The target is a DUF7716 domain-containing protein from Pseudomonas, possibly a single domain of it.

Target sequence: MMKSIAIEKPIVMADLIDSLKSGSGIIDDLCLYTDEEIEIITPETICYLDRYPEIVNDEEVHSDFVNSNELELLYYGQQFKDVLTNVYKQKETANIDVVVQALNYYLDNDDFFDIV

Starting nanobody, numbered sequentially along the chain: DVQLVESGGGLVQPGGSLRLSCAASGFTVNDADMGWFRQAPGKEREFIGAIARNSNFTFYAVSEWGRFTISRDNSKNTLYLQMNSLRPEDTAVYYCAASRGGGVRFIRSPDYWGQGTLVTVSS

All structures and binding effects described here are computed predictions, and none has been measured.

The first candidate carries Phe59Val in the binder's CDR2, and its predicted affinity is higher than that of the starting design. Phe59 lies against target Gln101 and Asn104, whereas valine keeps only Asn104, and binder Phe57 also loses its contact with target Ile40. These losses do not explain the gain. The candidate becomes the reference, the design on which further substitutions are made and judged.

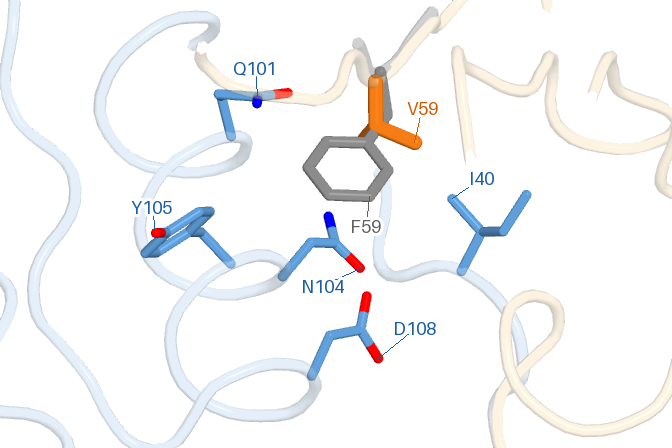
Phe59Val, with the old side chain in gray, the new one in orange and target Ile40, Gln101, Asn104, Tyr105 and Asp108 in blue. Here and below, any dashes link polar atoms that lie close in one sampled model; a bond that most other predictions lack is treated as absent in the text.

Asp33Lys, in CDR1, is predicted to destabilize the complex greatly. Asp33 rests on target Ile40, close to the like charge of target Glu39. A positive charge there looks attractive, yet the lysine variant cannot be placed reliably on the target. Its length may outweigh any benefit from its charge.

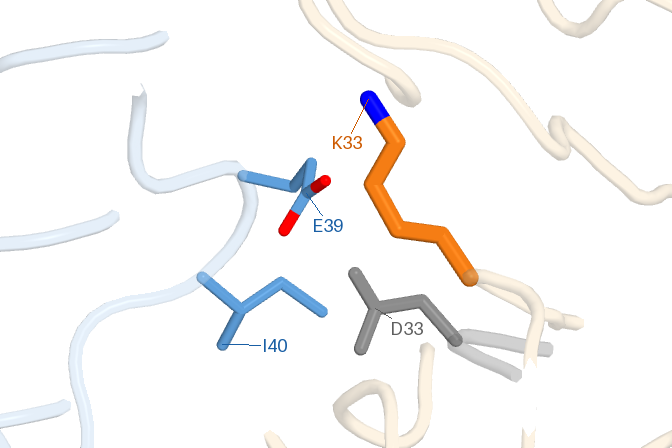
Asp33Lys beside target Glu39 and Ile40.

With Arg105Tyr in CDR3, predicted affinity is far lower. The arginine hydrogen-bonds to target Asn104 and to the backbone of Ile38 and Glu39, lies against Leu107 and forms a salt bridge with Asp108. Tyrosine has neither the charge nor the several donors of a guanidinium group, which probably explains why no dependable binding mode emerges.

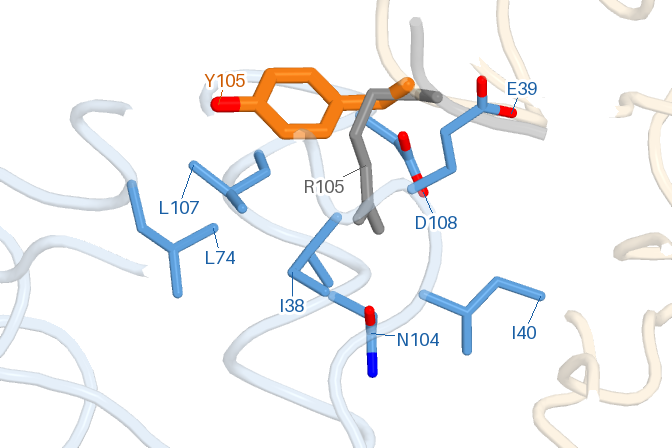
Arg105Tyr among target Ile38, Glu39, Asn104, Leu107 and Asp108.

Gly102Asn, also in CDR3, leaves predicted affinity about the same. The glycine only grazes target Glu37 and Glu39. In the variant, both Asn102 and neighbouring binder Gly101 make backbone hydrogen bonds to Glu39, but these bring no net advantage and the reference keeps its glycine.

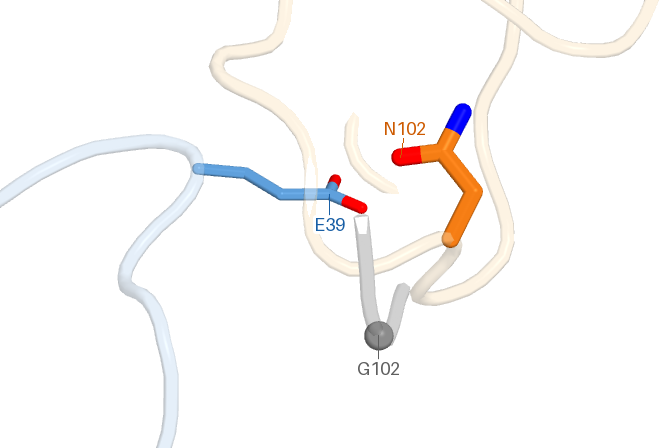
Gly102Asn next to target Glu39.

The modelled interface deteriorates sharply with Ala52Leu in CDR2. The alanine's methyl group sits against target Ile40, and with leucine the binder's position becomes uncertain. The likely reason is that this spot has too little room for a larger hydrophobic group.

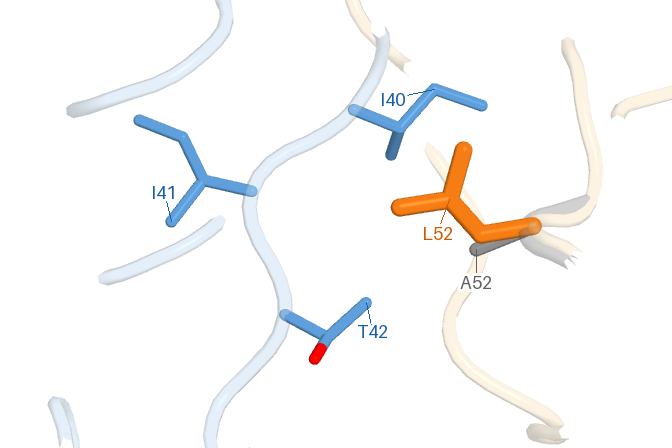
Ala52Leu laid onto the reference's pose, with target Ile40, Ile41 and Thr42.

Val59Tyr returns a ring to this CDR2 position and is about level with the reference by the score. Where valine touches only target Asn104, tyrosine also reaches Gln101, Tyr105 and Asp108 and hydrogen-bonds to Asp108. Binder Phe57 regains target Ile40 as well. The broader contact yields no clear gain, so Val59 stays.

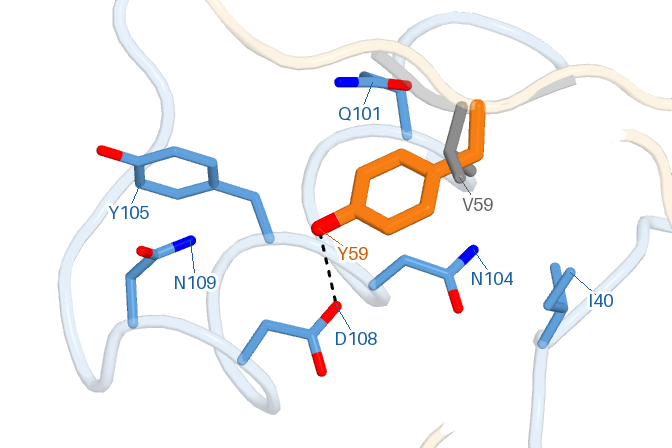
Val59Tyr with target Ile40, Gln101, Asn104, Tyr105 and Asp108.

The Asp33Gln candidate is far inferior by the score. Glutamine removes the negative charge near target Glu39 and lies against both Glu39 and Ile40, but forms no hydrogen bond with them. Like lysine, it is longer than aspartate, which suggests a limit on reach at this CDR1 position.

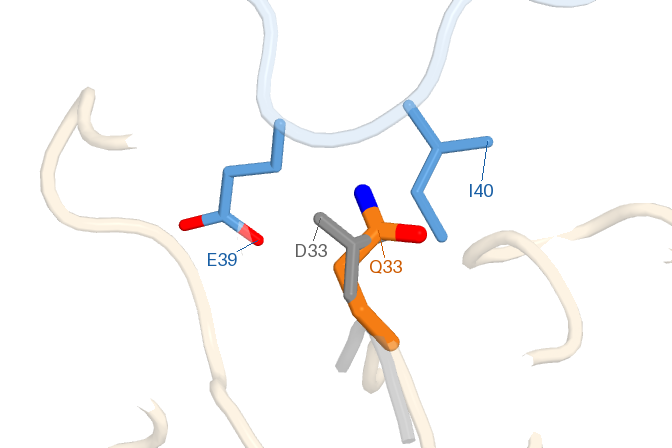
Asp33Gln alongside target Glu39 and Ile40.

Arg105Gln is predicted to destabilize the complex severely, and gives no trustworthy bound structure. Glutamine can donate hydrogen bonds, but it is shorter than arginine and neutral. It presumably cannot link the target backbone at Ile38 and Glu39 to Asp108 on the helix.

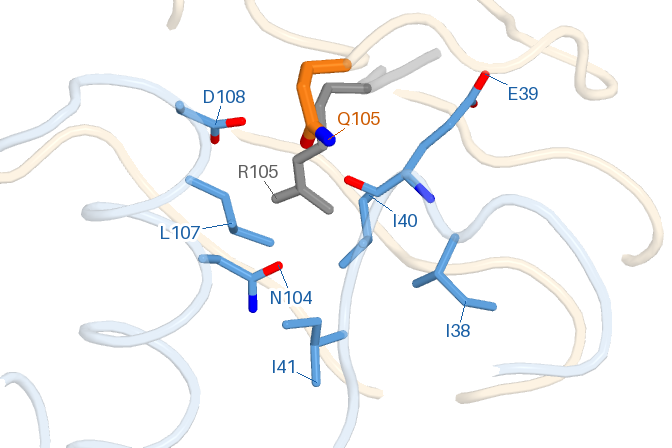
Arg105Gln amid target Ile38, Glu39, Asn104, Leu107 and Asp108.

Predicted affinity is higher with Asp33Asn. Asparagine preserves the contact with target Ile40 and replaces the like-charge pairing with a hydrogen bond to Glu39. Since glutamine offers the same amide and fares much worse, the benefit seems to require a neutral donor of about aspartate's size. This candidate becomes the reference, now carrying Asn33 and Val59.

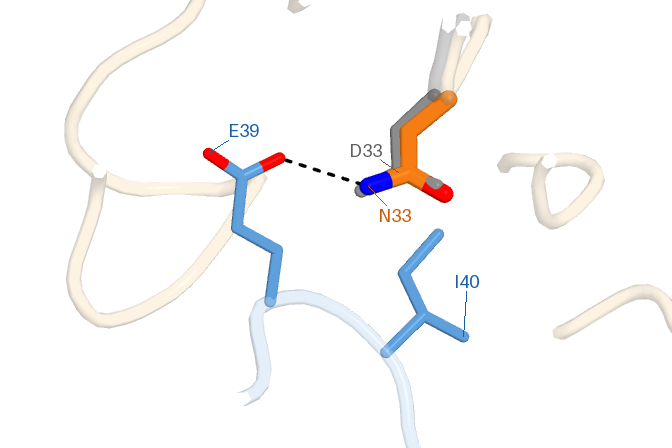
Asp33Asn with target Glu39 and Ile40.

Val104Ala in CDR3 makes no appreciable difference to the modelled interface. Valine and alanine alike only skim target Glu37, Ile38 and Glu39, so the smaller side chain appears to give up little. The substitution is not carried forward.

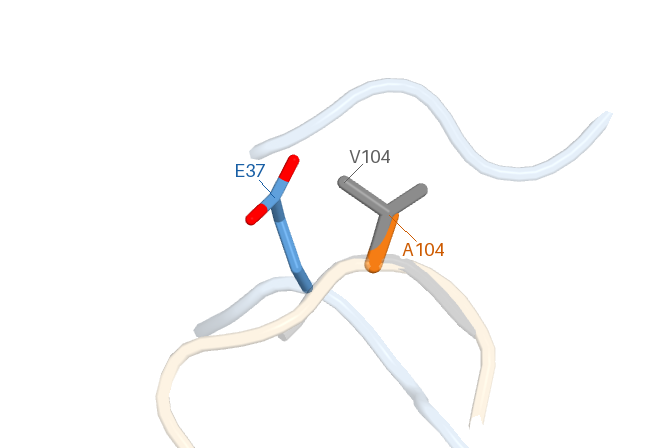
Val104Ala near target Glu37.

Under Arg105Ile, the modelled interface deteriorates drastically and the binder has no well-defined placement. Isoleucine might mimic the arginine's nonpolar contact with target Leu107, but its side chain can supply neither the hydrogen bonds nor the salt bridge. Together with the tyrosine and glutamine results, this points to arginine's combination of reach, donors and charge as what matters.

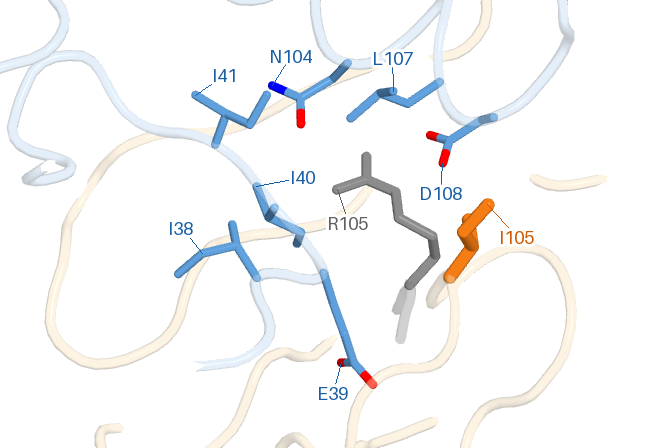
Arg105Ile surrounded by target Ile38, Glu39, Asn104, Leu107 and Asp108.

Phe57Asn, in CDR2, gives a much lower predicted affinity. The phenyl ring spans Thr42 and Pro43 in the target's loop and Asp97 and Val100 in its helix. A small polar amide probably cannot cover that patch, and the variant has no reliable bound arrangement.

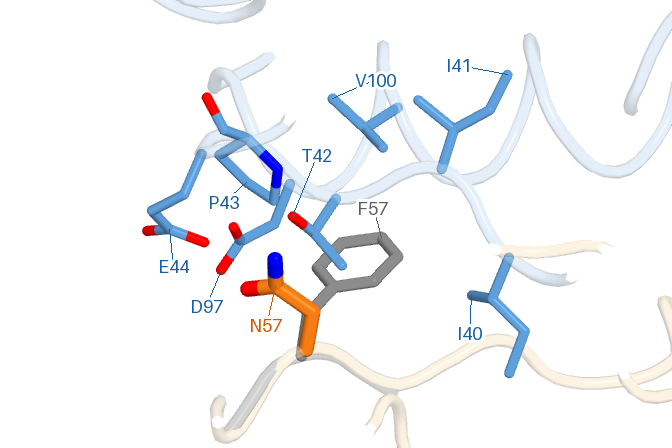
Phe57Asn superimposed on the reference's pose, with target Thr42, Pro43, Asp97 and Val100.

Ala52Leu, now made on the reference containing Asn33, is far inferior by the score. Again the alanine's contact with target Ile40 gives way to an uncertain complex. Binder residues 33 and 52 both touch Ile40, but the change at 33 evidently does not make leucine acceptable.

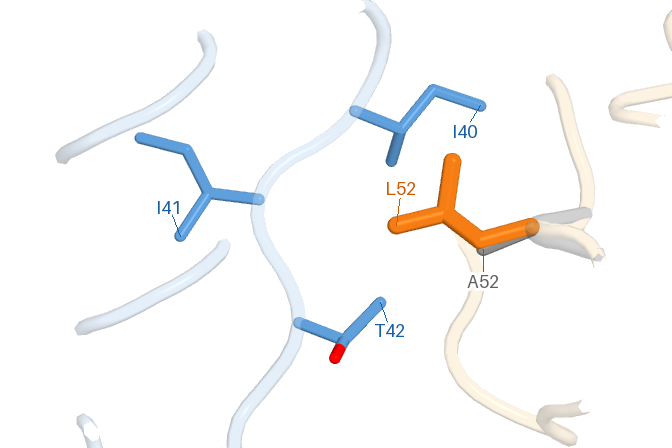
Ala52Leu overlaid on the pose of the Asn33 reference, with target Ile40, Ile41 and Thr42.

Val59Tyr is also repeated on this reference, and predicted affinity is essentially unchanged. Tyrosine again extends the contact from target Asn104 to Gln101, Tyr105 and Asp108, with a hydrogen bond to Asp108. Elsewhere, binder Phe57 picks up target Ile40 and binder Trp65 picks up target Val116. A larger footprint is thus no guarantee of a better prediction, and valine remains.

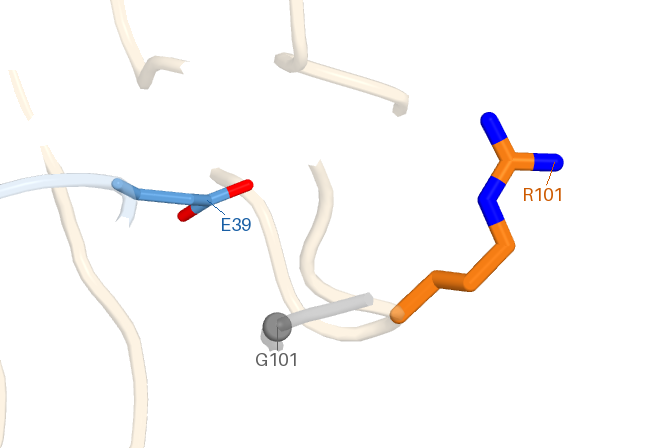
Val59Tyr in the Asn33 background, with target Ile40, Gln101, Asn104, Tyr105 and Asp108.

Gly101Arg in CDR3 is predicted neither to stabilize nor to destabilize the complex noticeably. The glycine brushes target Glu39, while the arginine finds no lasting partner despite the acidic surface nearby. Binder Ser109 comes to touch and hydrogen-bond with Glu39, without net benefit, and the reference stands.

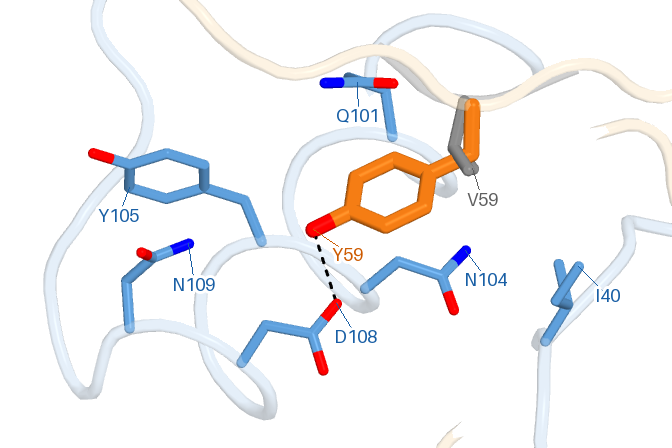
Gly101Arg and target Glu39.

With Arg108Tyr in CDR3, the modelled interface holds roughly steady. Binder Arg108 hydrogen-bonds to the backbone of target Asp108, whereas tyrosine makes only glancing contact with target Leu107 and Asp108. That bond appears dispensable, though the reference retains the arginine.

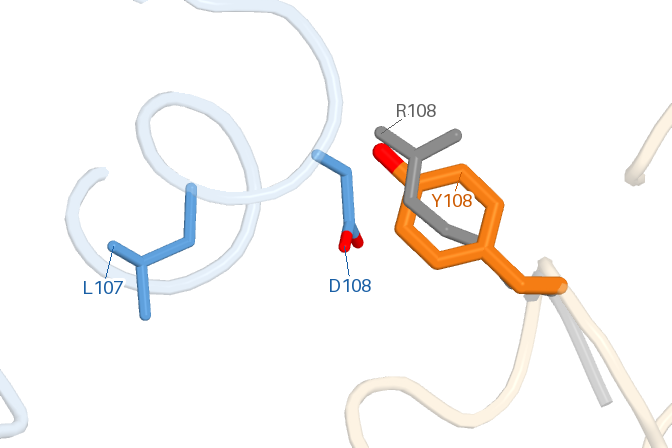
Binder Arg108Tyr beside target Leu107 and Asp108.

Phe106His, in CDR3, is predicted to destabilize the complex strongly. Phe106 forms a backbone-to-backbone hydrogen bond with target Glu39 and lies over Glu39 and Ile40. Histidine could in principle keep the backbone bond, yet no convincing complex results. The larger, more hydrophobic ring may be needed to seat this part of the loop.

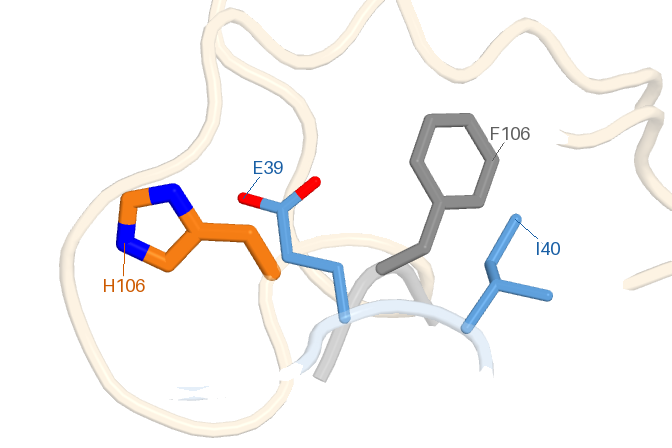
Phe106His placed onto the reference's pose, with target Glu39 and Ile40.

For Gly103Arg in CDR3, predicted affinity is lower. The backbone hydrogen bond to target Glu39 survives, and the arginine adds packing against the same residue, so the contacts do not account for the loss. Glycine may allow a loop conformation that is less comfortable for arginine, and it is kept.

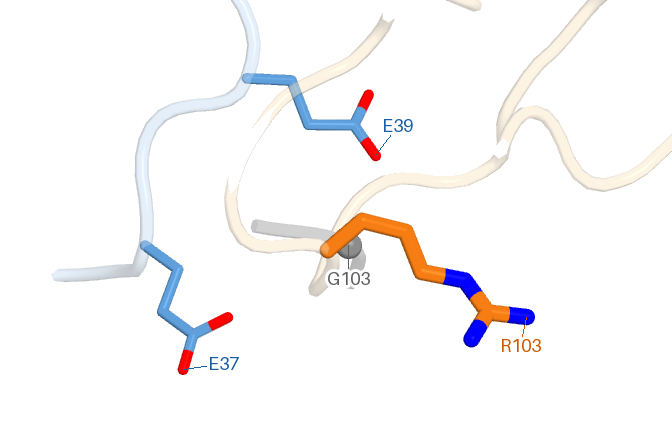
Gly103Arg near target Glu37 and Glu39.

The best design overall combines Phe59Val with Asp33Asn. It is far superior to the starting nanobody by the score, and its interface is predicted with confidence.

Final sequence: DVQLVESGGGLVQPGGSLRLSCAASGFTVNDANMGWFRQAPGKEREFIGAIARNSNFTVYAVSEWGRFTISRDNSKNTLYLQMNSLRPEDTAVYYCAASRGGGVRFIRSPDYWGQGTLVTVSS

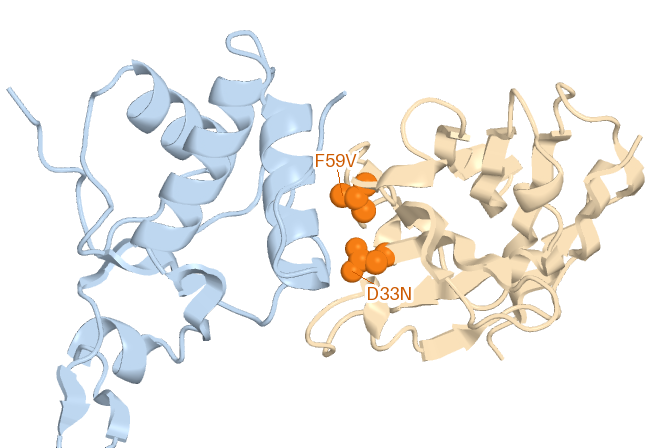
The whole final complex, with the target in pale blue, the binder in pale orange and the substituted side chains Asn33 and Val59 as orange spheres.

The predictions favor a binder that holds both the target loop around Glu39 and Ile40 and the helix from Asp97 to Asp108. Binder Arg105 joins the two through hydrogen bonds and a salt bridge, and Phe57 spans them with its ring. On the loop, the models prefer a hydrophobic ring at binder position 106, a small side chain at 52, glycine at 103 and a short, neutral hydrogen-bond donor at 33. Against the helix, valine at 59 does better than phenylalanine, and tyrosine does about as well as valine. Binder Arg53, Tyr60, Val62, Trp65, Ser99 and Ile107 also contact the target, but their importance is untested.

The predictions argue against replacing Arg105, putting smaller polar residues in place of Phe57 or Phe106, and lengthening the side chain at 33 or 52. They also give no support to adding positive charge simply because the target is acidic, since lysine at 33 and arginine at 101 or 103 bring no gain or do harm. Binder positions 101, 102, 104 and 108 each tolerate the one substitution tried, with no clear rise in predicted affinity.